Minibinder variants against a Bacillaceae SRPBCC family protein

Target sequence: MGNGIHHVNVNASRSDVWTFIRDINAWAPLVPGYKEHTIYSDNQSTWKFTVHYGVVTKKIHVNVRITDWKEPSEVKFTLQGINQRFTGAGYFKADEVNTAITRMTGSLSIESTSPVAKVLQNAFDKMVAELTRELTIAMGEVIERNKI

Starting binder sequence: GLTVEELKAARRRESDRFVAELAESGGPKKLDAKARRELEAFRDRLRRIGDRQAEADPSVPFKEILKVAIISALLDDQ

The predicted pose of the binder on its target:
């Protein structure tokens, strides 16, 4: 299992942060390796990612389901690999520090059922933590630049 | 500069070292036979990716080769 959690203070109101994190279209392109996503409903989307490496590529296809909407502060979701051996869960949360500053939290957990998962667990945990950190920081930066 | 074959040899040493360190990090217990076979399969996959990258783009660092191998091993369909 790989786990990541990261907090950033965002120079924006909780309402501005919430408006961003509730809109999958706003933050999906910020996910490393992002290629495309398709929204089927308020709670259901599928996403495609590609890891490029010279002539080697790996495509990742995932079902994303929103499991909890706690306006104006928190969105929770689950992940399921489509014909791939992983599941996951995560959330984004906006906690008010004051009227001008919000603490945004990004959290991601990914579990593989692959036979080598036990051996690769430490490396995978670091990769998930890095992904979570990079995404949360990028979201905070975009929110501050674009203030809705 | 290194020739392609010298780079492949260097990448293979990096791959073998990474896998050896993984095997040691499992603690005092030895890996069972199934886990050892899967780790050997992962080493072989990492070597193949490294060889292809050395031929296609020798500037790619080992860390990036390793990411692809790990993702392939953990997320691929059964």
């Amino acid at each position: 299992m790989g786990n990541g959690i990261h907090h950033v203070n965002v120079n924006a109101s909780r309402s501005d942060v919430w408006t961003f994190i509730r809109d999958i279209n706003a933050w999906a392109p910020l996910v490393p390796g992002y290629k495309e996503h398709t929204i089927y409903s308020d709670n259901q989307s599928t996403w495609k990612f590609t890891v490029h490496y010279g002539v080697v590529t790996k495509k990742i296809h995932v079902n994303v389901r929103i499991t909890d909407w706690k306006e104006p502060s928190e969105v929770k979701f689950t992940l399921q690999g489509i014909n791939q051996r992983f599941t996951g869960a995560g959330y984004f949360k906006a906690d008010e520090v004051n009227t001008a500053i919000t603490r945004m939290t990004g959290s991601l957990s990914i579990e593989s059922t692959s036979p080598v998962a036990k051996v690769l667990q430490n490396a995978f945990d670091k990769m998930v933590a890095e992904l979570t950190r990079e995404l949360t920081i990028a979201m905070g930066e975009v929110i501050e630049r674009n203030k809705i | 500069g290194l020739t392609v074959e010298e780079l492949k040899a260097a990448r293979r040493r990096e791959s073998d070292r990474f896998v050896a360190e993984l095997a040691e990090s499992g603690g005092p217990k030895k890996l069972d036979a199934k886990a050892r076979r899967e780790l050997e399969a992962f080493r072989d996959r990492l070597r193949r990716i490294g060889d292809r990258q050395a031929e296609a783009d020798p500037s790619v660092p080992f860390k990036e080769i390793l990411k692809v191998a790990i993702i392939s091993a953990l997320l691929d369909d059964q």

The site on this SRPBCC family protein combined a largely hydrophobic helical face, from Pro115 to Met127, with strands and loops bearing Tyr53, Lys58 and Phe86. The 78-residue binder met it mainly through helices 2 and 3 and the tail after them. All structures and binding outcomes here were computed, not measured. Each round made swaps in the binder's best version so far, called the template.

Round 1 paired p.Ile65Phe and p.Leu74Ile in helix 3. Ile65 had touched target Tyr53, while Leu74 lay among target Ser112, Val116, Ala117, Leu120 and Phe124. Relative to the template, the pair seemed to leave predicted complex formation unaffected. Phe65 only grazed Tyr53, but Ile74 kept Leu120, Phe124 and a backbone hydrogen bond to Ser112, which perhaps sufficed.

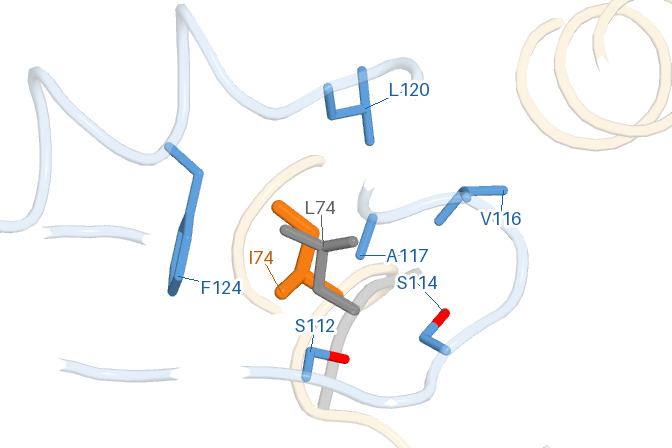
Binder p.Leu74Ile, old side chain gray and new orange, with target residues including Ser112, Leu120 and Phe124 in blue. Each close-up shows one of several predicted models, with close polar atoms joined by dashes; the description keeps to bonds found in a majority of the models.

Round 2 made p.Ser72Asp in helix 3, where serine rested against target Lys58. Variant and template were predicted to bind about equally. Aspartate formed a salt bridge with Lys58 and touched target Val56, but packing lost elsewhere may have offset this.

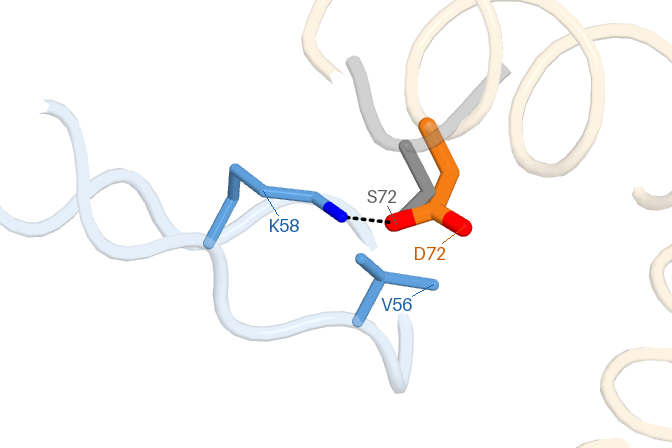
Binder p.Ser72Asp beside target Val56 and Lys58.

Round 3 tried p.Gln53Val in helix 2. Glutamine had hydrogen-bonded to the backbone of target Tyr53 and Val55. The modelled complex was likely no different in strength from the template's. Valine merely brushed target Val55 and Val56, suggesting those bonds were dispensable.

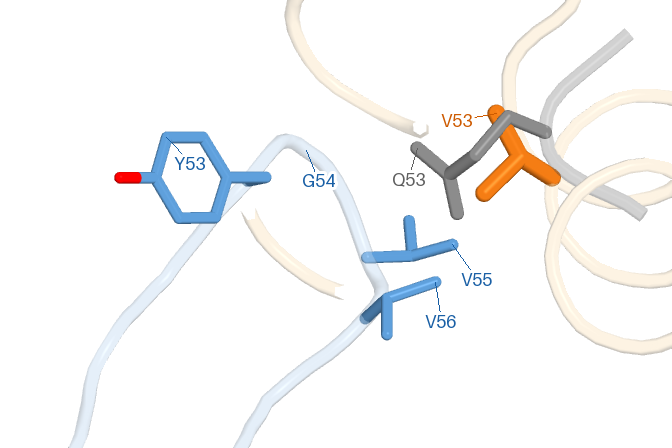
Binder p.Gln53Val with target Tyr53 through Val56.

Round 4 combined p.Ile71Arg and p.Ala73Ser in helix 3. Ile71 had contacted target Val51 and Met127, and the Ala73 backbone bonded to target Ser114. The short version of the prediction: likely worse binding. No reliable arrangement emerged. Burying a charge among hydrophobic residues was a plausible cause, though neither swap was tested alone.

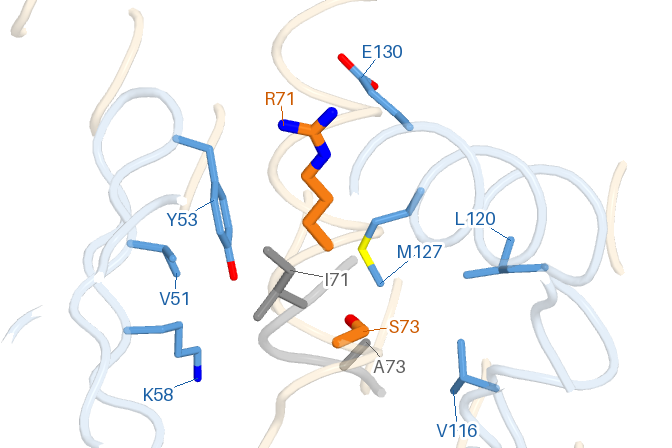
Binder p.Ile71Arg and p.Ala73Ser near target Val51, Val116 and Met127.

Round 5 introduced p.Lys67Arg in helix 3, where lysine lay against target Met127. Predicted complex formation seemed about the same as with the template. Arginine, also long and positive, kept that contact, probably filling the same role.

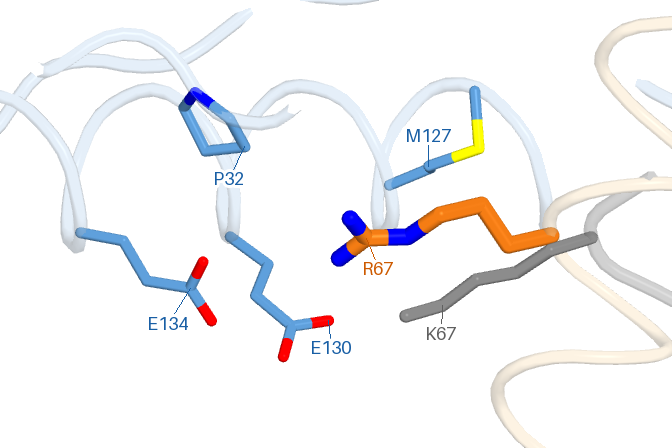
Binder p.Lys67Arg near target Met127, Glu130 and Glu134.

Round 6 joined p.Gln53Leu, p.Val60Glu and p.Lys67Val. Binder Gln53 and the loop residue Val60 had touched target Tyr53, and Lys67 target Met127. Against the template, this variant was expected to bind more weakly. It could not be placed with confidence, so contacts offered no explanation.

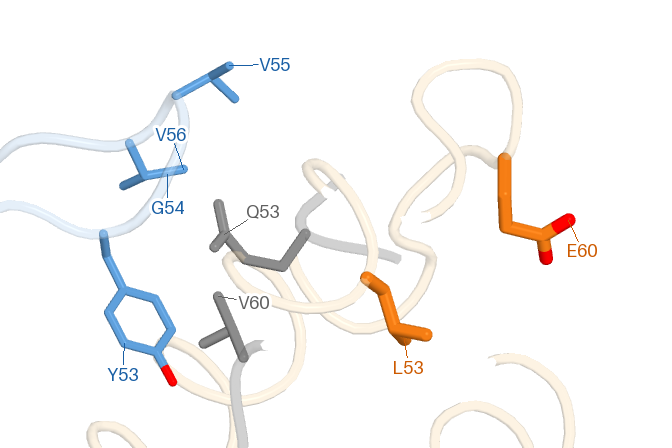
Binder p.Gln53Leu and p.Val60Glu, overlaid on the template's pose, beside target Tyr53 through Val56.

Round 7 brought p.Arg52Phe in helix 2 together with p.Ile65Val. Arg52 had skimmed target Val56, and Ile65 leaned on target Tyr53. The computed complex was likely about as tight as the template's. Phe52 hardly reached Tyr53 and Val65 made no lasting contact, so both positions appeared peripheral. The starting design was still the template.

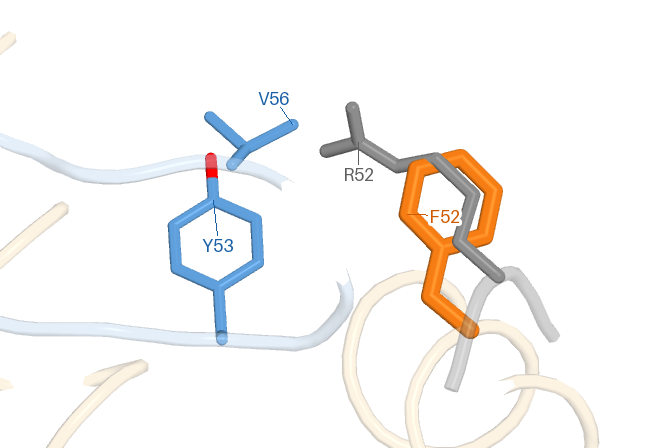
Binder p.Arg52Phe with target Tyr53 and Val56.

Round 8 made p.Glu38Leu in helix 2, where glutamate sat against target Pro115 and Val116. In short, binding was predicted to improve, and this became the template. Leucine touched the same two residues, and probably suited their nonpolar surface better than a carboxylate, which is costly to strip of water.

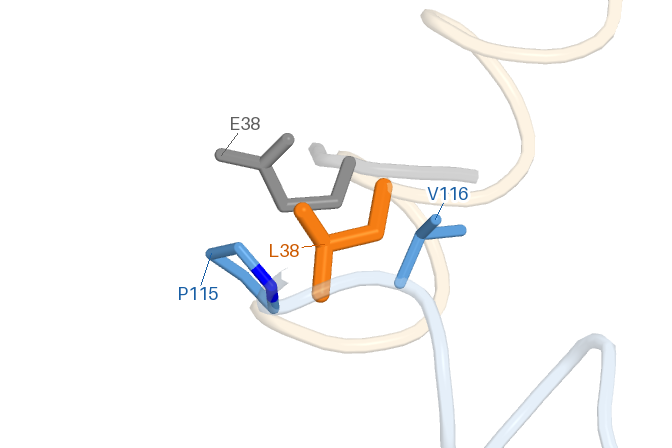
Binder p.Glu38Leu against target Pro115 and Val116.

Round 9 tried p.Leu75Phe in the tail. Leucine had touched target Phe86 and shared a backbone hydrogen bond with target Arg85. Relative to the template, the swap seemed to favor modelled complex formation, and it was kept. Phenylalanine retained both contacts and added target Ile60, Ile110 and Phe124, apparently filling a hydrophobic pocket more completely.

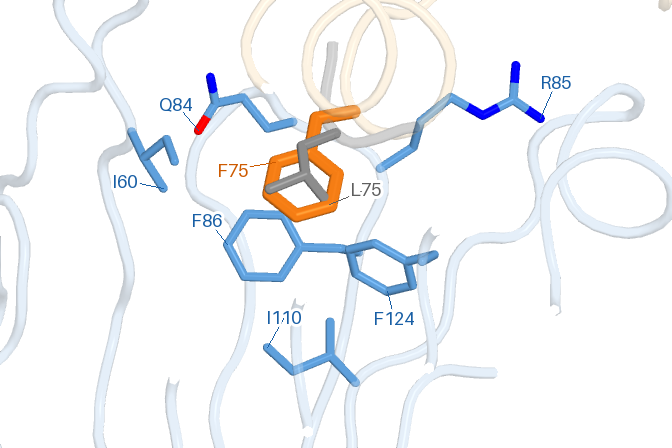
Binder p.Leu75Phe among target Ile60, Phe86, Ile110 and Phe124.

Round 10 introduced p.Asp76Pro in the tail, where aspartate formed a salt bridge with target Lys58. This variant was predicted to bind far more weakly than the template, and gave no dependable pose. Proline removes the charge and restricts the backbone, which this version of the binder perhaps could not accommodate.

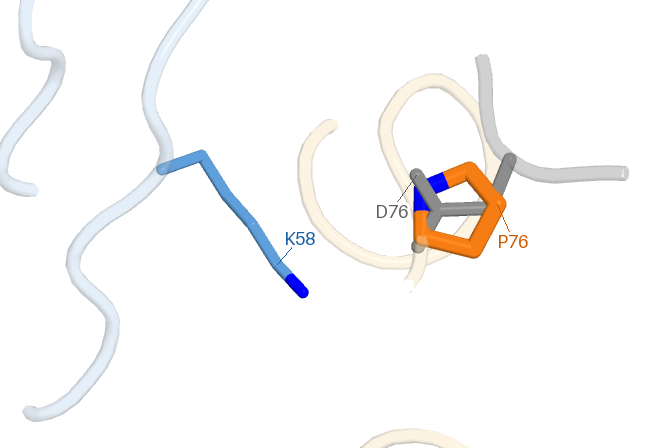
Binder p.Asp76Pro beside target Lys58.

Round 11 made p.Asp77Glu at a tail position that scarcely reached target Arg85. The modelled complex was likely no tighter or looser than the template's. The longer glutamate settled against Arg85, a contact that seemingly added little, and the swap was not kept.

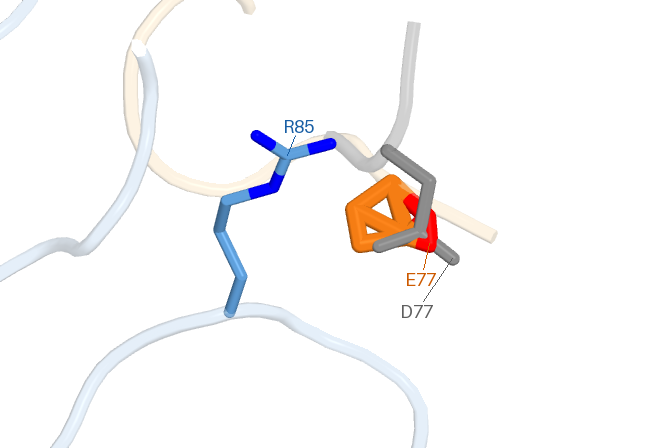
Binder p.Asp77Glu beside target Arg85.

Round 12 combined p.Gln53Val and p.Asp76Glu, replacing residues that touched target Tyr53 and paired with target Lys58, respectively. The prediction in brief: likely no change, so the template stood. Both new side chains made only glancing contacts, but binder Asp77 took over the Lys58 salt bridge, possibly compensating.

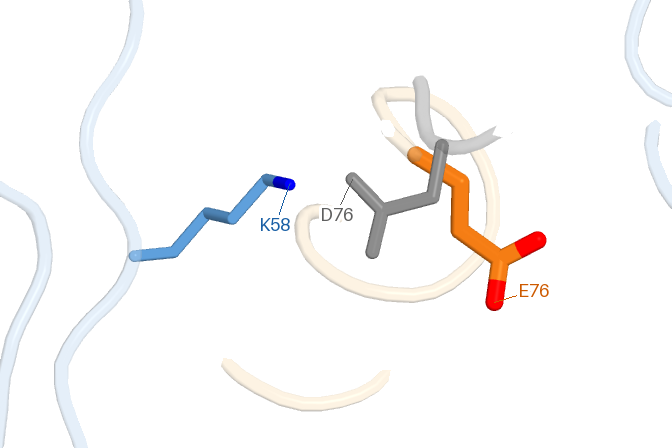
Binder p.Asp76Glu with target Lys58.

Round 13 paired p.Leu22Met in helix 1 with p.Ala73Tyr. Leu22 had grazed target Val119 and Leu120, and Ala73 had its backbone bond to target Ser114. The pair seemed to disfavor predicted complex formation relative to the template. Met22 stayed marginal, while Tyr73 met target Val116 and lost the bond. The ring may have been too bulky, though its effect was not isolated.

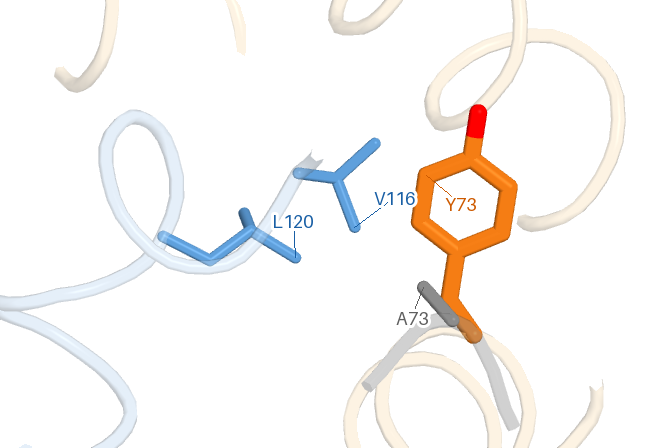
Binder p.Ala73Tyr near target Val116 and Leu120.

Round 14 coupled p.Leu22Val with p.Val68Gly in helix 3. Leu22 had only light contacts, whereas Val68 rested on target Val51 and Tyr53. The variant was computed to bind tighter than the template and replaced it. Val22 engaged target Val119, Gly68 made little contact, and binder Phe18 reached target Leu120 and Ala123. Smaller side chains may have let the helices resettle, but neither swap could be credited alone.

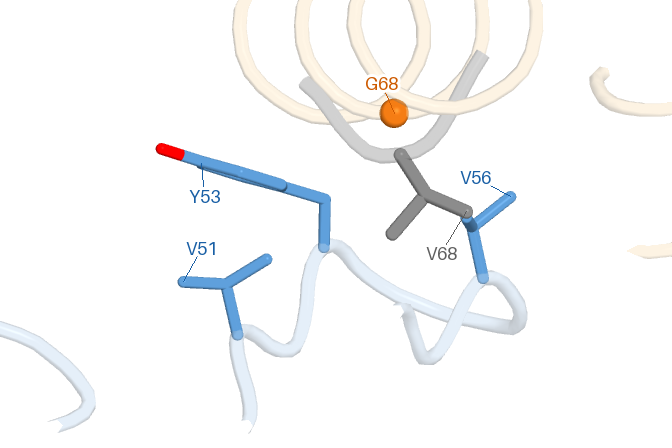
Binder p.Val68Gly with target Val51, Tyr53 and Val56.

Round 15 made p.Phe18Ala, p.Phe42Val and p.Arg52Met across helices 1 and 2. Both rings had touched target Leu120, Phe18 also target Ala123, and Arg52 target Val55. The predicted complex was likely far looser than the template's. Ala18 lost contact, Val42 met target Val116, Val119 and Leu120, and Met52 kept Val55. Binder Leu74 also lost its bond to target Ser112. Removing aromatic bulk from the target helix was a plausible cause.

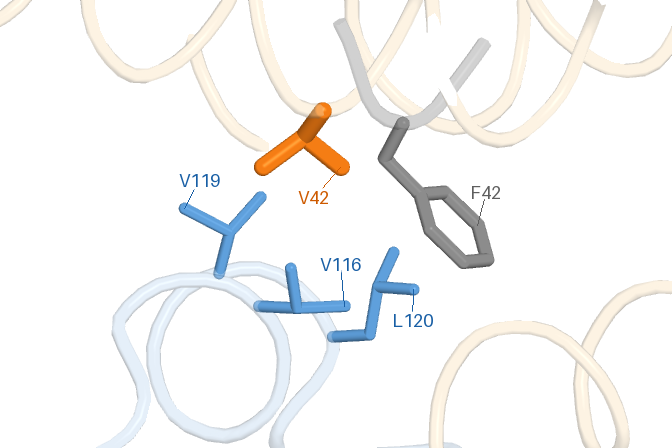
Binder p.Phe42Val against target Val116, Val119 and Leu120.

Round 16 combined p.Gly26Leu in helix 1, p.Lys34Glu in helix 2 and p.Asp76Pro. Only Asp76 had held a steady contact, its salt bridge to target Lys58. The short version: likely better predicted binding, and all three were kept. Leu26 covered target Val119, Glu34 brushed target Lys118, and Pro76 skimmed target Lys58 and Gln84. Since proline alone had fared so poorly on an earlier template, its effect apparently depended on context. New packing on the target helix may have helped.

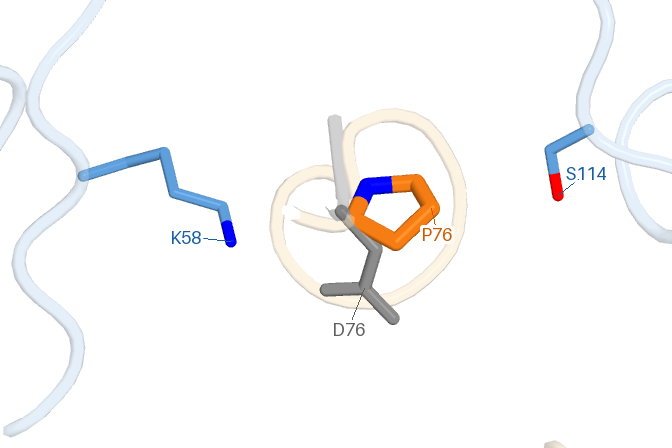
Binder p.Asp76Pro with target Lys58 and Ser114.

The best design overall carried p.Leu22Val, p.Gly26Leu, p.Lys34Glu, p.Glu38Leu, p.Val68Gly, p.Leu75Phe and p.Asp76Pro. Its interface was confidently modelled, and it was predicted to bind far better than the start.

Final sequence: GLTVEELKAARRRESDRFVAEVAESLGPKKLDAEARRLLEAFRDRLRRIGDRQAEADPSVPFKEILKGAIISALFPDQ

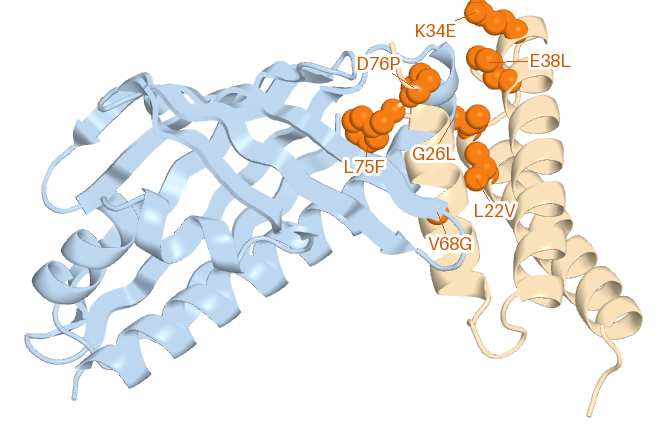
The final complex, with the target pale blue, the binder pale orange and side chains differing from the start as orange spheres.

The predictions favored hydrophobic coverage of this target. The clearest cases were binder Leu38 on target Pro115 and Val116, and binder Phe75 in the pocket around target Phe86, Ile110 and Phe124. Grouped swaps gave less direct support for aromatics at binder positions 18 and 42, leucine at 26, isoleucine at 71 and small residues at 22, 68 and 73. Binder position 74 accepted leucine or isoleucine, with its backbone bonded to target Ser112. The favored designs also kept a tail acid against target Lys58, ultimately binder Asp77.

Polar swaps such as p.Ser72Asp and p.Asp77Glu brought no predicted gain. The predictions disfavored variants that put charge at binder position 71 or bulk at 73, removed both aromatic rings, or altered 53, 60 and 67 together, and they disfavored proline at 76 as a lone swap.